# Substitutions in a nanobody against Cytophaga MoaD

The nanobody studied here covers a mostly helical face of MoaD, a subunit of molybdopterin synthase from Cytophaga. This surface has a nonpolar stretch of leucines, proline and valine, bordered by a mixture of acidic and basic side chains. All structures and outcomes below come from computation, so any effect on binding is inferred and has not been measured.

Target sequence: MKVHVFAALKDVMPAALELNATDIRTIRELKETLLLTYPDAVTLLNACRFSSEKEILPLEKEITDYENIFVIPPSSGG

Starting nanobody: QVQLQESGGGLVQAGGSLRLSCAAAGRTSSLAVMGWFRQAPGKEREFVGTMMLYNGRTYYADSVKGRFIISRDNAKNTVYLQMNSLKPEDTAVYYCAALRYDYATGEYELYWGQGTQVTVSS

Structure prediction before any mutation:
């Protein structure tokens, strides 16, 4: 799956990531993987929401069938 | 708070093996993730691998995949890094890291160990 990050997150992690969906089953697992992989991003990632192309995804959402996940900082609504 | 103590570092010949340990103490009941980083002199800190503690799933950097294995001992709140087929390029200070989930704030807190030196001679 591809993970896309926006705004200030690009300063502390790659703007786009390819991750193995067989190792990451839920949004919570994705968030935890990103938090440890990119420790400089922890403060920003704690405040982020995760989305598909169509909707915000809760932490327990299973994502093995998703091609793209978007990481949205709280001030990006404009 | 969480305290992390690494051990097991040392000098080893190329091709050899070494096992690092990271013991967690303090507020460990809500630890979600533990993992390893390394930093060679003059270089930025590099991700090595991580383990999600509630299900044991692991994720590794490509440079160590197939050679390094993360395991754990839940009874001792300890995570291990088994390093096999070591190369001189693996020479670095190895740091344990942990994420604690704070249920009151809904946020993760990051903790670091003090590091243990691994030196691989050719």
């Amino acid at each position: 799956m591809k993970v896309h990050v926006f705004a200030a997150l690009k300063d502390v992690m790659p703007a786009a990531l390819e991750l193995n969906a067989t190792d990451i089953r839920t949004i919570r697992e994705l968030k935890e993987t990103l938090l440890l992989t990119y420790p400089d991003a922890v403060t920003l990632l704690n405040a982020c929401r995760f989305s598909s192309e169509k909707e915000i995804l809760p932490l327990e959402k299973e994502i093995t069938d998703y091609e793209n996940i978007f990481v949205i900082p709280p001030s990006s609504g404009g | 708070q969480v305290q992390l103590q690494e051990s097991g570092g040392g000098l080893v010949q190329a091709g050899g093996s070494l096992r690092l340990s990271c013991a967690a103490a303090g507020r460990t009941s809500s630890l979600a993730v533990m993992g390893w980083f390394r930093q060679a002199p003059g270089k930025e800190r590099e991700f090595v691998g991580t383990m999600m503690l509630y299900n044991g799933r692991t994720y590794y950097a490509d440079s160590v995949k197939g050679r390094f294995i993360i395991s754990r001992d839940n009874a001792k709140n300890t995570v291990y890094l088994q390093m096999n087929s070591l190369k001189p390029e693996d020479t670095a200070v190895y740091y344990c890291a942990a994420l604690r989930y704070d249920y009151a704030t809904g946020e993760y807190e990051l903790y670091w160990g003090q590091g243990t030196q691994v030196t691989v001679s050719s």

Residues are numbered sequentially along each chain, without an antibody numbering scheme.

In the starting model, the binder's V33, F37, T50 and L99 surround target L36, while its F37, L110 and W112 meet target P39. From CDR3, Y108 lies against target K31, E32 and L35. From CDR2, Y54, N55 and R57 all make polar contacts with target E29. Each candidate is built from the best design so far and compared with it. Substitutions always refer to the binder.

## V33→A + Y108→F

The candidate with V33→A + Y108→F ranks worse. Beforehand, V33 in CDR1 rests against target E32 and L36, and Y108 hydrogen-bonds to target E32. Alanine offers less nonpolar surface, and phenylalanine lacks tyrosine's hydroxyl. Either loss could matter, but the variant cannot be placed reliably on the target, so its contacts are unknown.

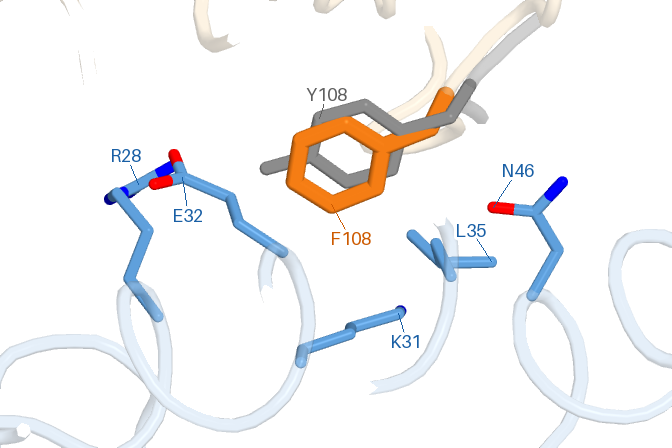
Y108→F is shown with target R28, K31, E32, L35 and N46, with the old side chain in gray, the new one in orange and the target's residues in blue. These views use one predicted model apiece and draw its polar contacts as dashes; the text counts only contacts that most of the models share.

## Y54→N + Y108→T

Y54→N + Y108→T also ranks worse. Asparagine may be too short to reproduce the hydrogen bond from Y54 to target E29, and threonine cannot span the surface that the ring of Y108 covers. With no dependable model of the complex, both explanations remain conjecture.

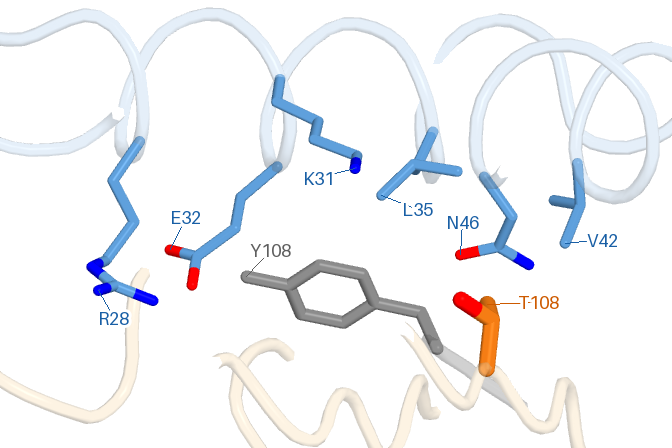
Y108→T, laid onto the earlier design's pose, is shown with target R28, K31, E32, L35, V42 and N46.

## A32→I + E107→N

Pairing A32→I with E107→N gives a candidate that ranks worse. In CDR1, isoleucine turns a glancing contact with target E32 into a fuller one, and in CDR3, asparagine touches target N46 as glutamate does. Elsewhere, binder V33 loses contact with target E32, N55 loses its hydrogen bond to target E29, and R57 no longer rests on target R25. The local gain may come at the expense of the neighbors' fit.

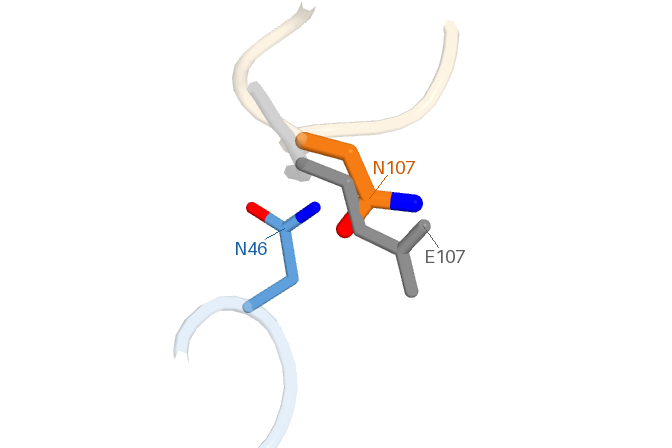
E107→N is shown beside target N46.

## R57→E

On its own, R57→E ranks worse. The CDR2 arginine lies against target R25, despite their shared charge, and forms a salt bridge with target E29. Reversing the charge might seem to suit R25, but glutamate forms no bridge to it and ends up near the acidic target D23. Lost contacts together with this new repulsion probably explain the result.

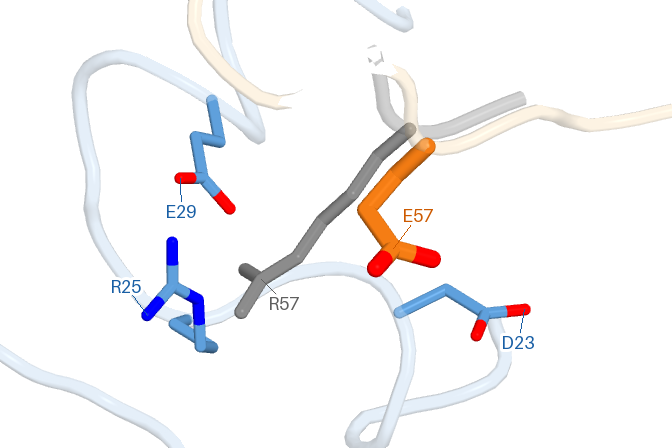
R57→E is shown with target D23, R25 and E29.

## Y54→R

Y54→R ranks better. The tyrosine's hydrogen bond to target E29 gives way to a salt bridge with target E32, and binder M52 gains a contact with that same glutamate. A long, positive side chain plausibly suits this acidic part of the helix, even with target R28 nearby. R54 is carried forward.

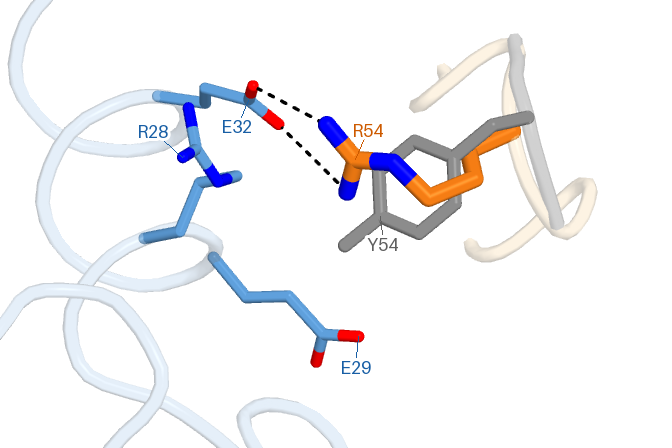
Y54→R is shown with target R28, E29 and E32.

## M52→L + N55→S

With M52→L + N55→S, the design ranks better again. Leucine keeps methionine's contacts with target E29 and E32 but loses target T33. Serine gives up asparagine's hydrogen bond and only grazes target E29. These contacts do not explain the gain, and neither substitution can be credited alone. Both join R54 in the best design so far.

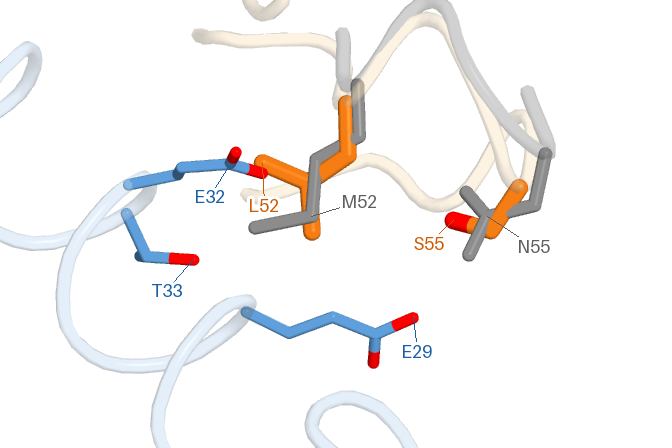
M52→L + N55→S is shown with target E29, E32 and T33.

## Y59→L + Y108→F

The combination Y59→L + Y108→F ranks far worse. Binder Y59, in CDR2, now lies against target L19 and T33, whereas leucine just brushes target T33 and T37. Phenylalanine at 108 preserves the packing against target K31, E32 and L35 and the backbone hydrogen bond to target N46. However, it loses the hydrogen bonds that tyrosine makes to target E32 and, in the current model, R28. Leaving those charged groups without a polar partner may be costly, and a new contact between binder A32 and target E32 does not make up for the losses.

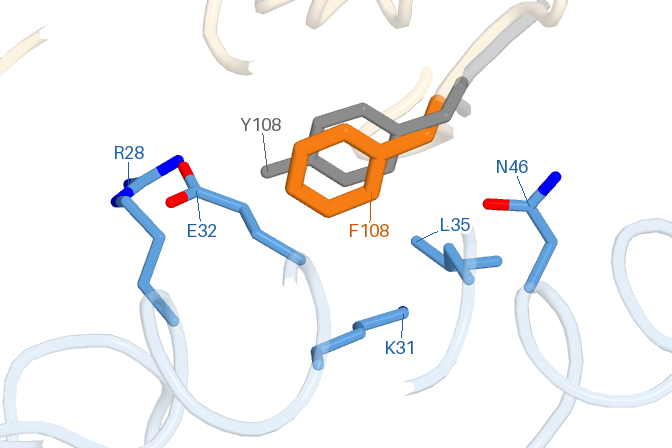
Y108→F is shown with target R28, K31, E32, L35 and N46.

## S55→D + R57→K

S55→D + R57→K ranks worse. Aspartate gains a salt bridge with target R25 but sits close to the negative target E29. Lysine keeps arginine's current contact with target D23 and remains near the positive R25, while losing both the packing against R25 and the bridge to E29. Where opposite charges lie so close together, attracting one can mean repelling another.

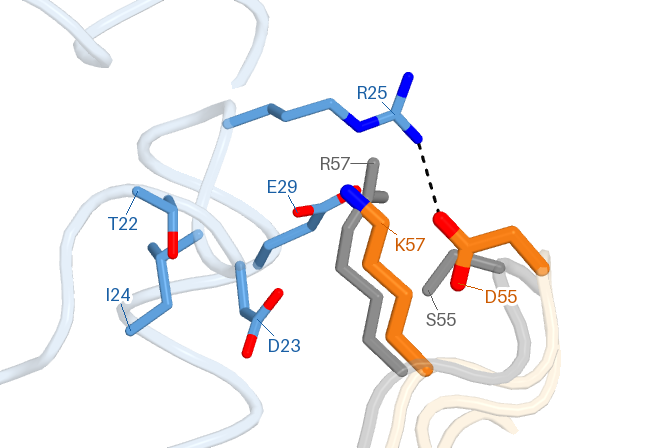
S55→D + R57→K is shown with target D23, R25 and E29 and their neighbors.

## A32→P

A32→P leaves the ranking about the same. Proline makes fuller contact with target E32 than alanine does, while binder L52 loses its contact with that residue. The two changes may simply cancel, and alanine stays.

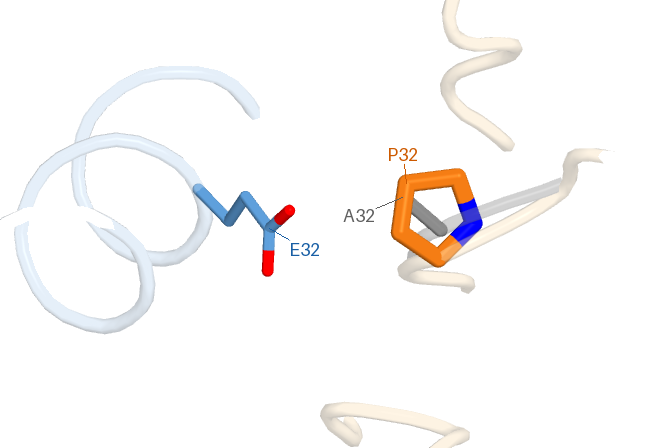
A32→P is shown beside target E32.

## M34→W + G35→V

The candidate carrying M34→W + G35→V ranks far worse. Both original CDR1 residues make only marginal contact with target L36, and the variant yields no trustworthy complex. Position 34 usually points into a nanobody's core, so tryptophan may disturb the fold, while valine may crowd the space beside target L36.

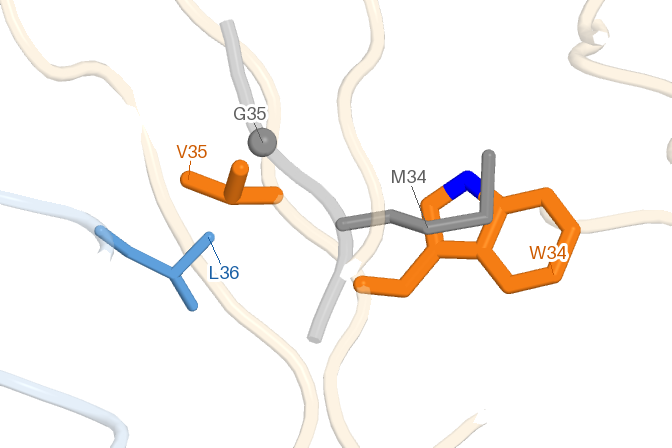
M34→W + G35→V is shown beside target L36.

## G35→E

G35→E alone ranks far worse too. Glycine has no side chain, and this substitution puts a long, charged one next to the nonpolar target L36. The arrangement of the complex is again uncertain. Crowding would fit both the valine and glutamate candidates, and burying a charge could add a further cost here.

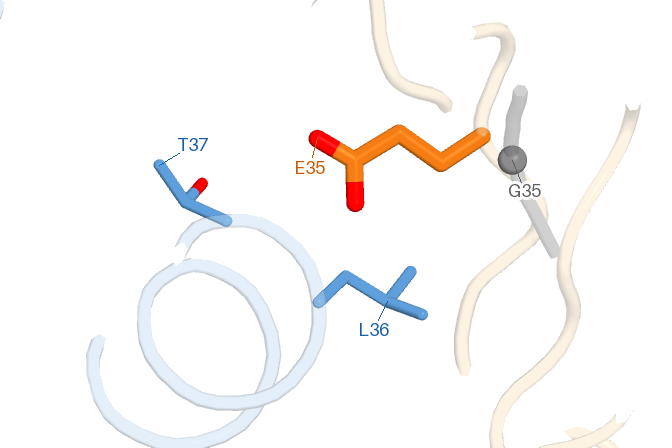
G35→E is shown with target L36 and T37.

## L52→R + R54→D

Together, L52→R + R54→D rank far worse. Where leucine rests against target E29 and E32, arginine forms salt bridges with both, and binder L99 gains a contact with target E32. Aspartate at 54 has no lasting contact with the target. The arginine it replaces is by now only near target R28, with its earlier salt bridge absent from the model. The contacts therefore explain the drop poorly. Burying a charge at 52 or adding an acid near the target's glutamates could be responsible.

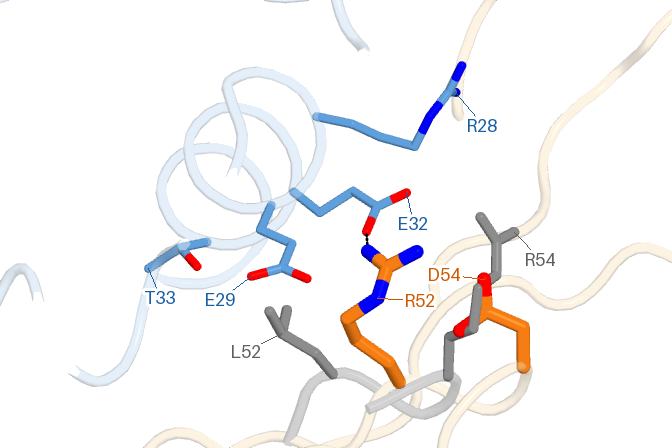
L52→R + R54→D is shown with target R28, E29, E32 and T33.

## Y59→L + Y108→W

Y59→L + Y108→W ranks about level with the best design so far. The binder's leucine again loses target L19 and only skims target T33 and T37, and binder A32 again gains target E32. Tryptophan keeps the packing at 108 and the backbone bond to target N46. It loses the bond to target R28, but hydrogen-bonds to target E32 and reaches the target's own L59.

This candidate differs from Y59→L + Y108→F only at 108, so tryptophan is clearly preferred to phenylalanine in this setting. Its hydrogen-bond donor and larger ring are the likely reasons. Neither substitution is kept.

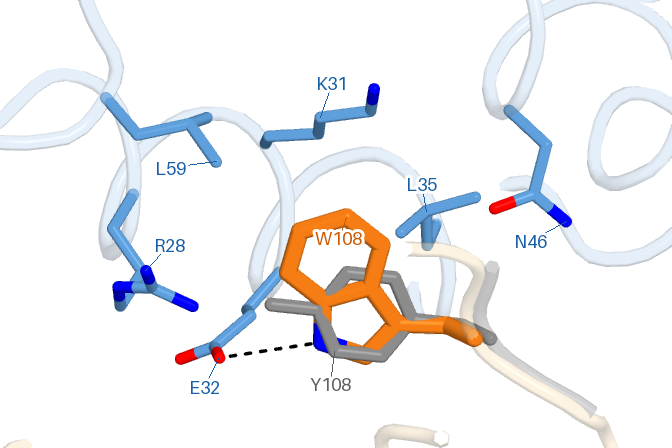
Y108→W is shown with target R28, K31, E32, L35, N46 and L59.

## R57→K + L110→A

For R57→K + L110→A, the result is a far worse ranking. This time lysine retains the salt bridge to target E29, though it stops resting on target R25. In CDR3, alanine loses leucine's contact with target P39. Binder F37 gains target T37, and binder L52 loses target E32. Uncovering the proline is a plausible cost, although the lysine may contribute.

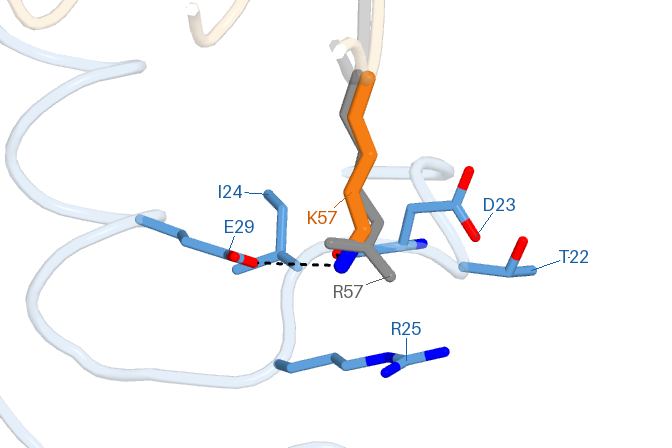
R57→K is shown with target D23, R25 and E29 and their neighbors.

## R57→Y + L99→I

R57→Y + L99→I ranks better. Tyrosine lies against target D23 and I24, giving up the bridge to target E29 but removing a positive charge from beside target R25. Isoleucine in CDR3 keeps leucine's contacts with target L35 and L36. Binder A32 gains target E32, and binder Y59 shifts from target T33 to T37. A neutral ring may suit this mixed-charge edge, but a better fit of isoleucine could also account for the gain. Both substitutions are carried forward.

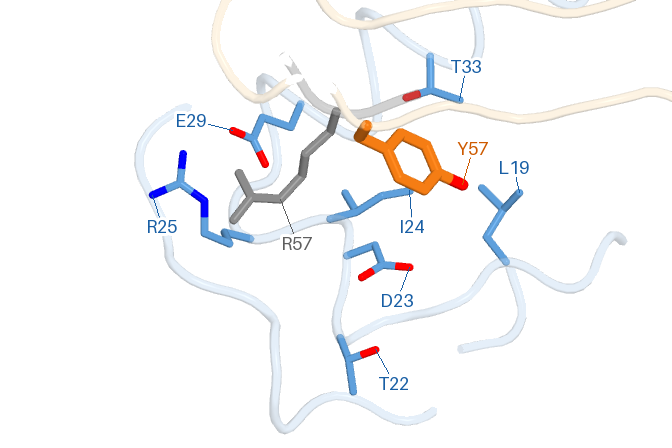
R57→Y is shown with target D23, I24, R25 and E29 and nearby residues.

## A97→L + Y108→V

A97→L + Y108→V ranks far worse. Binder A97 in CDR3 is only lightly in contact with target L36, and leucine may not fit there. Valine at 108 offers neither tyrosine's broad ring nor its hydroxyl. No reliable complex emerges to separate these possibilities.

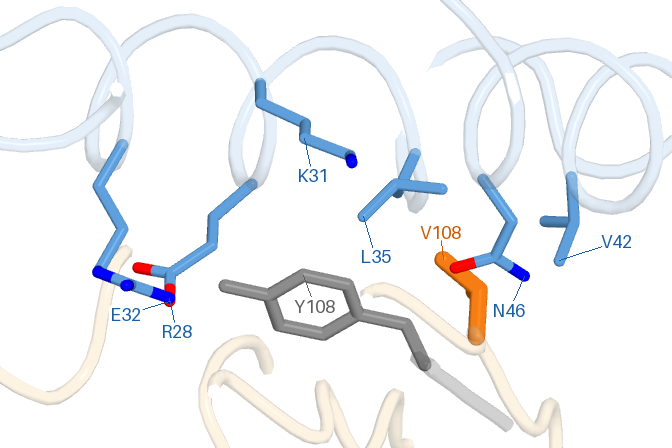
Y108→V, laid onto the earlier design's pose, is shown with target R28, K31, E32, L35, V42 and N46.

## The resulting design

The best design overall carries M52→L + Y54→R + N55→S + R57→Y + L99→I. It ranks far better than the starting nanobody, and its interface is predicted with confidence.

Final sequence: QVQLQESGGGLVQAGGSLRLSCAAAGRTSSLAVMGWFRQAPGKEREFVGTMLLRSGYTYYADSVKGRFIISRDNAKNTVYLQMNSLKPEDTAVYYCAAIRYDYATGEYELYWGQGTQVTVSS

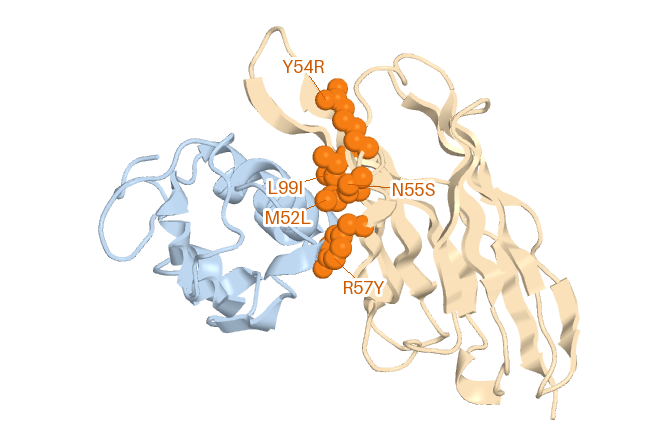
The whole final complex is shown with the target in pale blue, the binder in pale orange and the side chains that differ from the start as orange spheres.

## What this target wants from a binder

The predictions favor close, mostly nonpolar cover for target L35, L36, T37, P39 and V42, supplied by binder V33, F37, F47, T50, I99, L110 and W112. Several of these positions go untested, so their role rests on modelled contacts. Next to target L36, binder position 35 is best left as glycine. Enlarging binder 34 or 97, or trimming 33 or 110, appears only in paired substitutions that rank lower.

At binder 108, the models favor a large aromatic side chain that can hydrogen-bond to target E32. Tyrosine does this and tryptophan appears to be an alternative, whereas every candidate with phenylalanine, threonine or valine ranks worse.

In CDR2, the favored combination has leucine at 52 against target E29 and E32, serine at 55, and tyrosines at 57 and 59 reaching target D23, I24, L19 and T37. Arginine at 54 helps when introduced alone, although it has no direct contact in the final model. The predictions argue against acids at binder 54, 55 and 57, most directly at 57, and against assuming that an extra salt bridge will improve the design.